# Mutating a minibinder against a bacterial DUF488 domain-containing protein

Target, a bacterial DUF488 domain-containing protein: MINLFNIGFTQKTAEEFFGILRNNKIDCLVDVRLNPNGQLSRFAFEKDLPYFLDKLADGCKYVHRVDFAPKKELLKEVRTKGSAMSKDYKLFEKAFKQQLERESKIENFVEQFNKYHNVVLLCSEPTTEKCHRRVISEVLLNKFSSAIKFGGNL

Starting binder: SEADRRRFREIYRRQAEDVRADPGDKDLLRQYKEILSMVAAVVSPEDAEPIAAEPDDAEGFLRYMDRVLNP

The predicted pose of the binder on its target:
Amino acid sequence: MINLFNIGFTQKTAEEFFGILRNNKIDCLVDVRLNPNGQLSRFAFEKDLPYFLDKLADGCKYVHRVDFAPKKELLKEVRTKGSAMSKDYKLFEKAFKQQLERESKIENFVEQFNKYHNVVLLCSEPTTEKCHRRVISEVLLNKFSSAIKFGGNL
Amino acid sequence: SEADRRRFREIYRRQAEDVRADPGDKDLLRQYKEILSMVAAVVSPEDAEPIAAEPDDAEGFLRYMDRVLNP
């Protein structure tokens, strides 16, 4: 049984972020960002984050599932001022859910992560980007209800 | 381990470049001091206290870290 969590790093200090991971005994962090470098929170750069997780979160593993990120075109559309998706985020959620079901390898999630107990989905940006990891969590929990339970939003 | 120390120095070196490029960015400096102090507490405990104790002064922080990493 996998306990599935969500975490974001914006508005958190490094001490808060890694402390939360330790306190919840997170075994593996799954990065669902399209572009995991260049964020304002420097501790979350993909090039350094695996090392920091190893040293600061009790050997927590790092995996990047870029196929769980919204495609560049979809992100651009939701971020375009005046577009239908920028005006109604539920349109983005619907389109992103279709991407997950059609184009992402969701079926292999349990096989890849069943060796871990506490798995967290990581995203970086606030507002609409936080919602895409929620869509991922909902799809996974619905599809794999016998293997995955919700651990919480961290 | 020697691999851990090498990786720590590499991370510091890249971060120092960012601080030198924008020494007035106190948020950037605070972030780097915090993460370097946290890592040092695990892989080089003798270095952690001085990192955490320094004021938010880019020049002082970089001078201290250069001394620690290039003994």
């Amino acid at each position: 049984m996998i306990n599935l969590f969500n975490i974001g790093f914006t508005q958190k200090t490094a001490e808060e972020f890694f402390g939360i991971l330790r306190n919840n005994k997170i075994d593996c962090l799954v990065d669902v960002r399209l572009n995991p470098n260049g964020q304002l929170s420097r501790f979350a750069f993909e090039k350094d984050l695996p090392y920091f997780l190893d040293k600061l979160a009790d050997g927590c593993k790092y995996v990047h599932r870029v196929d769980f990120a919204p495609k560049k075109e979809l992100l651009k559309e939701v971020r375009t001022k005046g577009s239908a998706m920028s005006k109604d985020y539920k349109l983005f959620e619907k389109a992103f859910k279709q991407q997950l079901e059609r184009e992402s390898k969701i079926e292999n999630f349990v096989e890849q992560f069943n060796k871990y107990h506490n798995v967290v989905l990581l995203c970086s940006e606030p507002t609409t980007e936080k919602c895409h990891r929620r869509v991922i969590s909902e799809v996974l929990l619905n599809k794999f209800s016998s293997a995955i339970k919700f651990g919480g939003n961290l | 381990s020697e691999a851990d120390r090498r990786r720590f120095r590499e991370i510091y070196r890249r971060q120092a470049e960012d601080v030198r490029a924008d020494p007035g960015d106190k948020d950037l400096l605070r972030q780097y001091k915090e993460i370097l102090s946290m890592v040092a507490a695990v892989v080089s405990p003798e270095d952690a206290e001085p990192i955490a104790a320094e004021p938010d002064d880019a020049e002082g922080f970089l001078r201290y870290m250069d001394r620690v990493l290039n003994p």

All structures and binding outcomes here come from prediction rather than measurement.

1. What D4E+E34F does to predicted binding is weaken it greatly. In the starting binder, our first parent, D4 forms a salt bridge with target K55, and E34 hydrogen-bonds to the backbone of target A14 and E15. Phenylalanine's side chain cannot make such bonds, but the mutant cannot be placed reliably, and neither mutation can be blamed alone. The parent stays.

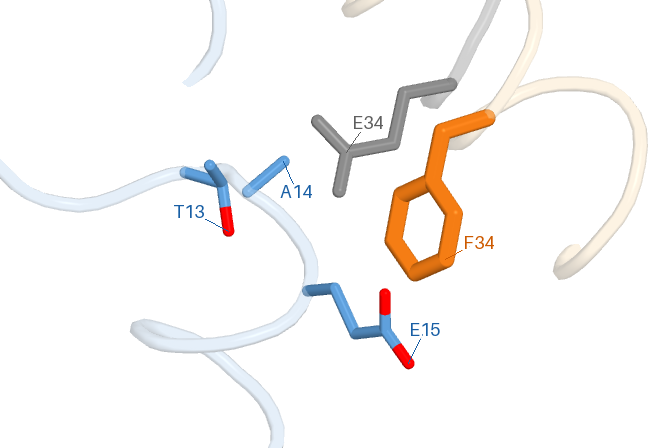
E34F near target T13, A14 and E15, with the old side chain gray, the new one orange and target residues blue. Dashes in these pictures mark polar contacts in a single prediction; some don't hold up in repeat predictions, and the text doesn't count them.

2. According to the prediction, R5E+V39A binds the target worse than the parent. Binder position 5 has no stable contact either way. V39 rests against target Y51, F52 and L56, whereas alanine only grazes L56. Lost hydrophobic packing is a plausible cost in this parent, though the pair does not isolate it. Both mutations are dropped.

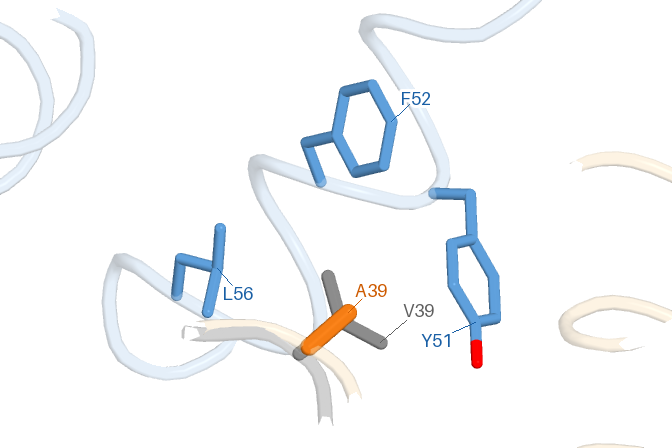
V39A beside target Y51, F52 and L56.

3. Here is what Y32A does to this binder: it raises predicted affinity. Tyrosine hydrogen-bonds to and lies against target R42, which alanine hardly reaches. Binder Q15 and Q31 now pack against R42, suggesting that removing the ring lets other side chains settle around the arginine. This mutant becomes the parent.

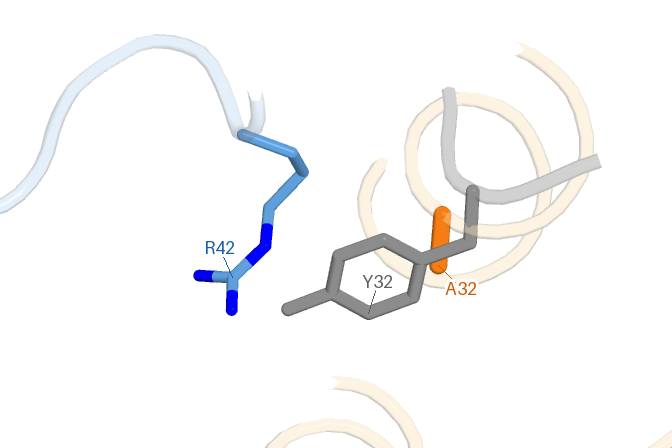
Y32A beside target R42.

4. For R7E, binding to the target is predicted to deteriorate. Glutamate still touches target Y51 but loses arginine's hydrogen bond to the backbone of target K47. A carboxylate cannot donate that bond, and its charge may be unwelcome near target D48. R7 stays.

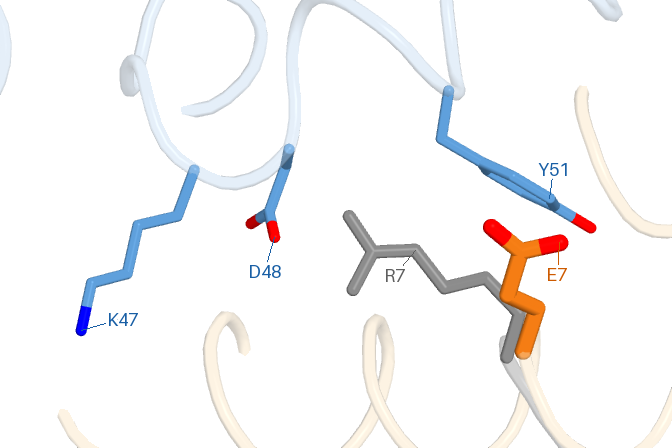
R7E with target K47, D48 and Y51.

5. Per the model, R7F+I35E probably impairs recognition of the target severely. F7 loses the bond to target K47. I35 lies against target F43 and F52; glutamate brings a charge into this nonpolar patch, close to the target's like-charged D48. Binder I11 also loses contact with target Y51 and F52. Either mutation could contribute, and neither is kept.

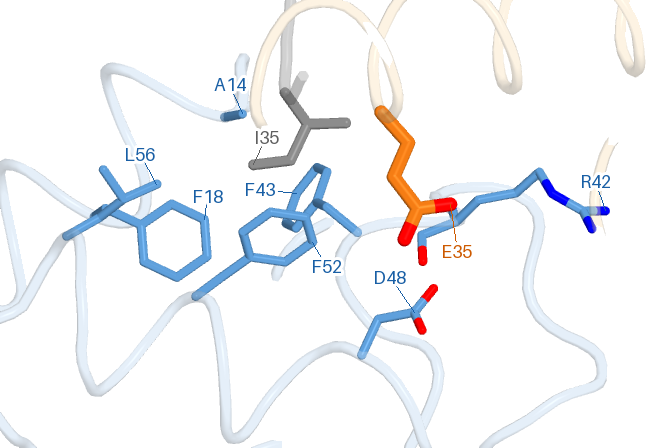
I35E among target residues including R42, F43, D48 and F52.

6. Judged against the parent, Q15M confers essentially no change in predicted binding. Glutamine hydrogen-bonds to target R42; methionine gives up those bonds but still lies along R42 and reaches target F52. Nonpolar contact seems to offset the polar loss. The parent is retained.

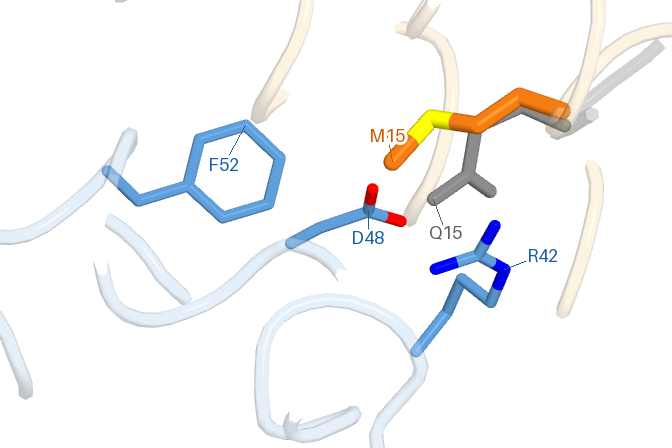
Q15M with target R42, D48 and F52.

7. What M38L does to modelled binding is weaken it. Both side chains sit against target A14, E15 and L56, so the contacts do not explain the difference. M38 stays.

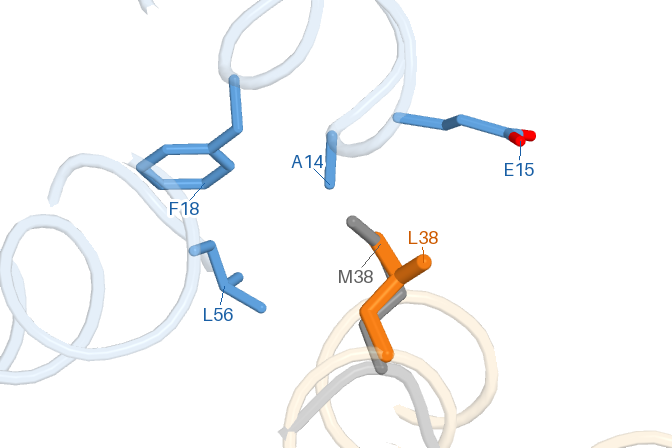
M38L with target A14, E15, F18 and L56.

8. According to the prediction, V39L binds the target better than the parent. In this parent, valine packs only against target F52, while the longer leucine also reaches Y51 and K55. Covering more of that target helix probably accounts for the gain. L39 is carried forward.

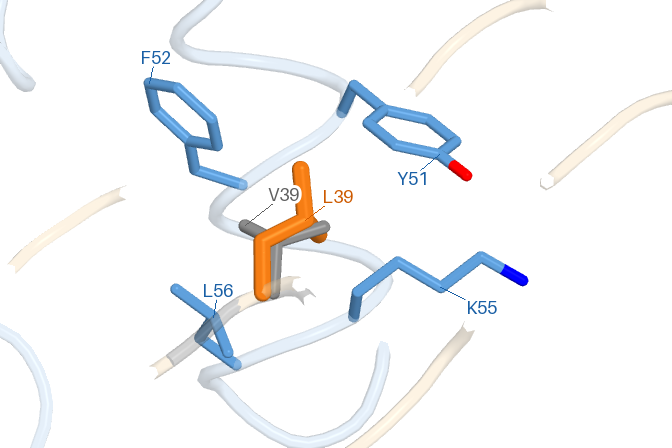
V39L facing target Y51, F52, K55 and L56.

9. Here is what D4K+L28R does to this binder: it sharply lowers computed affinity. K4 replaces a salt bridge to target K55 with a pairing of positive charges, and R28 puts another positive charge against target R42, where leucine was neutral. Binder Q15 also loses its hold on R42. Repulsion at either site is a reasonable inference, and the parent stands.

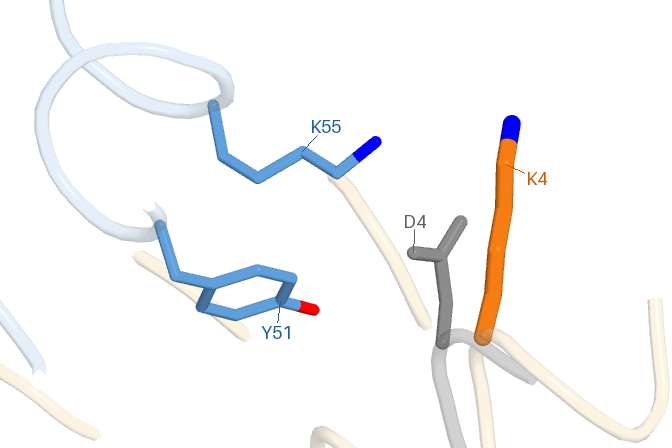
D4K beside target Y51 and K55.

10. For A32R+L39S, binding is expected to deteriorate greatly. A32 brushes target R42, whereas R32 finds no lasting partner. Small, polar serine gives up leucine's packing against target Y51, F52 and K55, and only skims F52 and L56. The two effects cannot be separated, and both mutations are discarded.

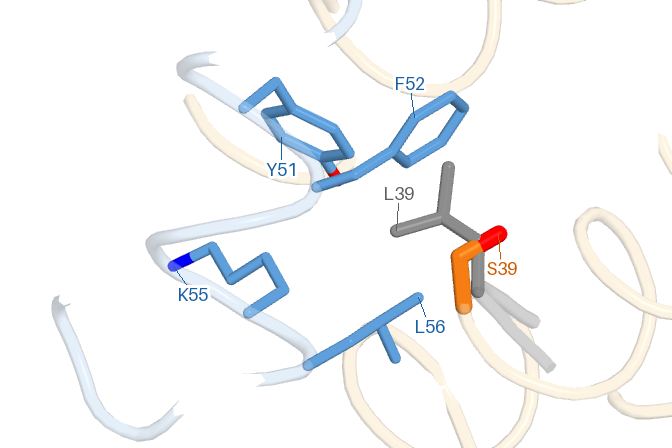
L39S facing target Y51, F52, K55 and L56.

11. Per the model, R7F probably impairs recognition of the target severely. The ring keeps contact with target Y51 but cannot hydrogen-bond to the backbone of target K47, and binder Q15 loses some of its contact with target R42. Together with R7E, this suggests that touching Y51 is not enough, and that arginine's charge or donor groups matter. R7 stays.

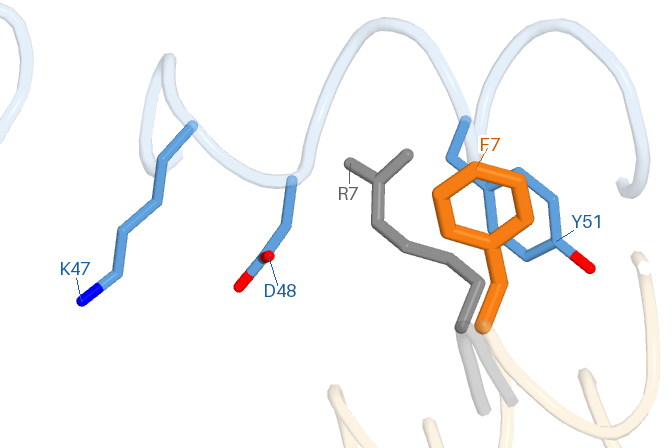
R7F with target K47, D48 and Y51.

12. Judged against the parent, R5E+F8L confers improved predicted binding. Both positions lie in the binder's first helix, and neither engages the target steadily before or after. The contacts offer no explanation, and neither mutation can take sole credit. Both enter the parent.

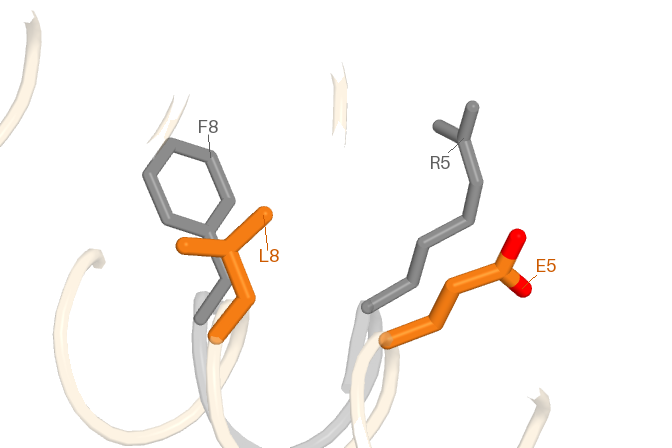
R5E+F8L, with no target residue near enough to draw.

13. What Q15F+L39A does to predicted binding is strengthen it. F15 trades glutamine's hydrogen bonds to target R42 for packing against both R42 and F52, partners that suit an aromatic ring. A39 keeps only target F52, while binder L8 now meets target Y51. The new packing may compensate for the smaller residue at 39, but neither mutation is tested alone here. Both are carried forward.

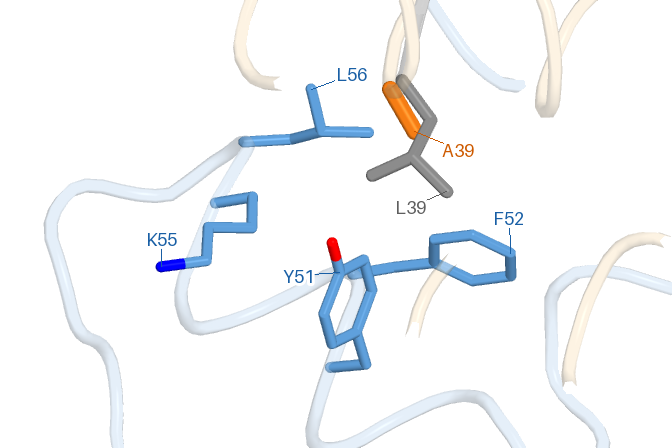
L39A facing target Y51, F52, K55 and L56.

14. According to the prediction, I11T binds the target far worse than the parent. From the first helix, I11 presses against target D48, Y51 and F52. The mutant has no reliable bound arrangement, perhaps because the smaller, more polar threonine cannot cover those aromatic rings. I11 stays.

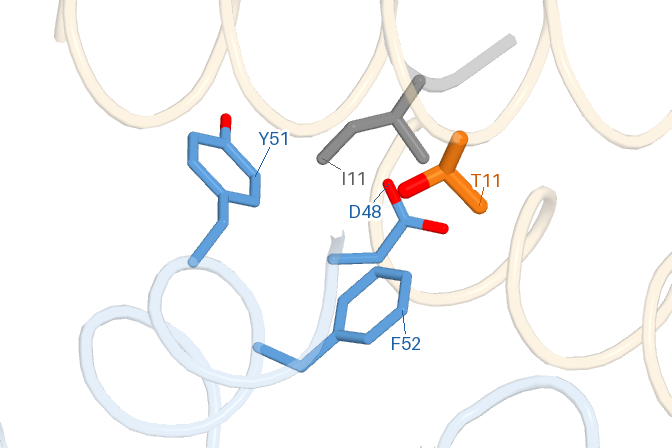
I11T laid onto the parent's pose, with target D48, Y51 and F52.

15. Here is what F15W+A32D does to this binder: it greatly lowers predicted affinity. Tryptophan adds contact with target F43 and a hydrogen bond to target D48, and D32 forms a salt bridge with target R42 where alanine had no steady partner. However, binder D18 and L28 both lose R42. The new interactions may displace more useful ones. Neither mutation is kept.

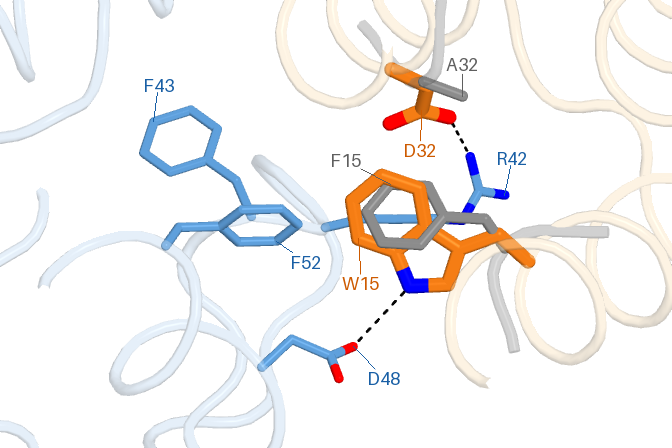
F15W+A32D with target R42, F43, D48 and F52.

16. For I11A+E34I, modelled binding deteriorates greatly. Alanine removes most of the side chain that covers target Y51 and F52, and isoleucine lacks the carboxylate suited to the backbone of target A14 and E15. No dependable complex emerges, so these explanations rest on the parent's structure. The parent stays.

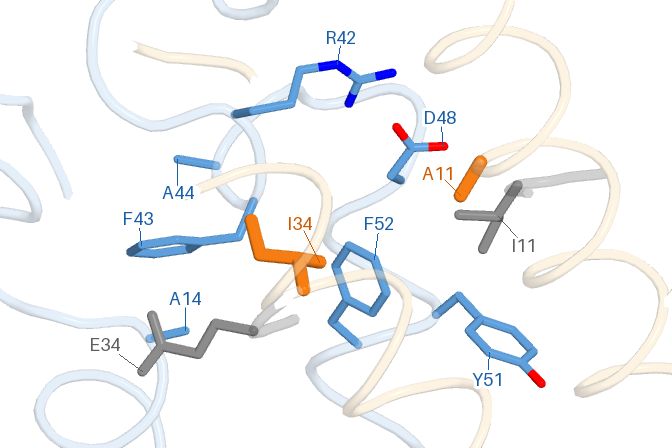
I11A+E34I laid onto the parent's pose, with target residues including A14, D48, Y51 and F52.

The best design overall is mutant 13, which carries R5E+F8L+Q15F+Y32A+V39A relative to the start. It is predicted to bind far better than the start, with a confidently modelled interface.

Final binder: SEADERRLREIYRRFAEDVRADPGDKDLLRQAKEILSMAAAVVSPEDAEPIAAEPDDAEGFLRYMDRVLNP

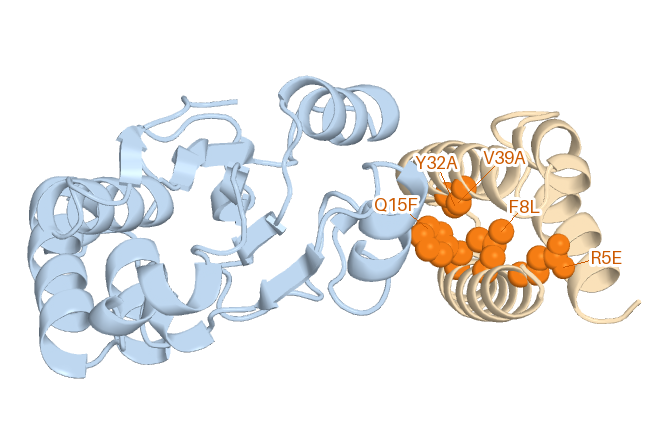
The final complex, with the target pale blue, the binder pale orange and side chains that differ from the start as orange spheres.

The predictions favor a binder whose two helices present nonpolar side chains to the target's aromatic patch. Binder I11 covers target Y51 and F52, F15 spans target R42 and F52, and I35 meets target F18, F43 and F52. Methionine is preferred to leucine at binder position 38. Position 39 depends on context: leucine beats valine as a single change, yet alanine serves alongside F15. At position 32, alanine is preferred to tyrosine, apparently leaving room around target R42.

Around this core, the predictions favor complementary polar groups: acidic binder D4 and D18 opposite target K55 and R42, R14 opposite target D48, and arginine at position 7 beside target Y51. Binder Q31 and E34 supply hydrogen bonds to the target backbone. Of these, only R7 is tested by single mutations.

They disfavor threonine at binder position 11 and glutamate or phenylalanine at 7. On the weaker evidence of paired mutations, they also argue against positive charges facing target K55 and R42, a charge at binder position 35, hydrophobic replacements for binder E34, and added contacts that disturb the existing hold on target R42.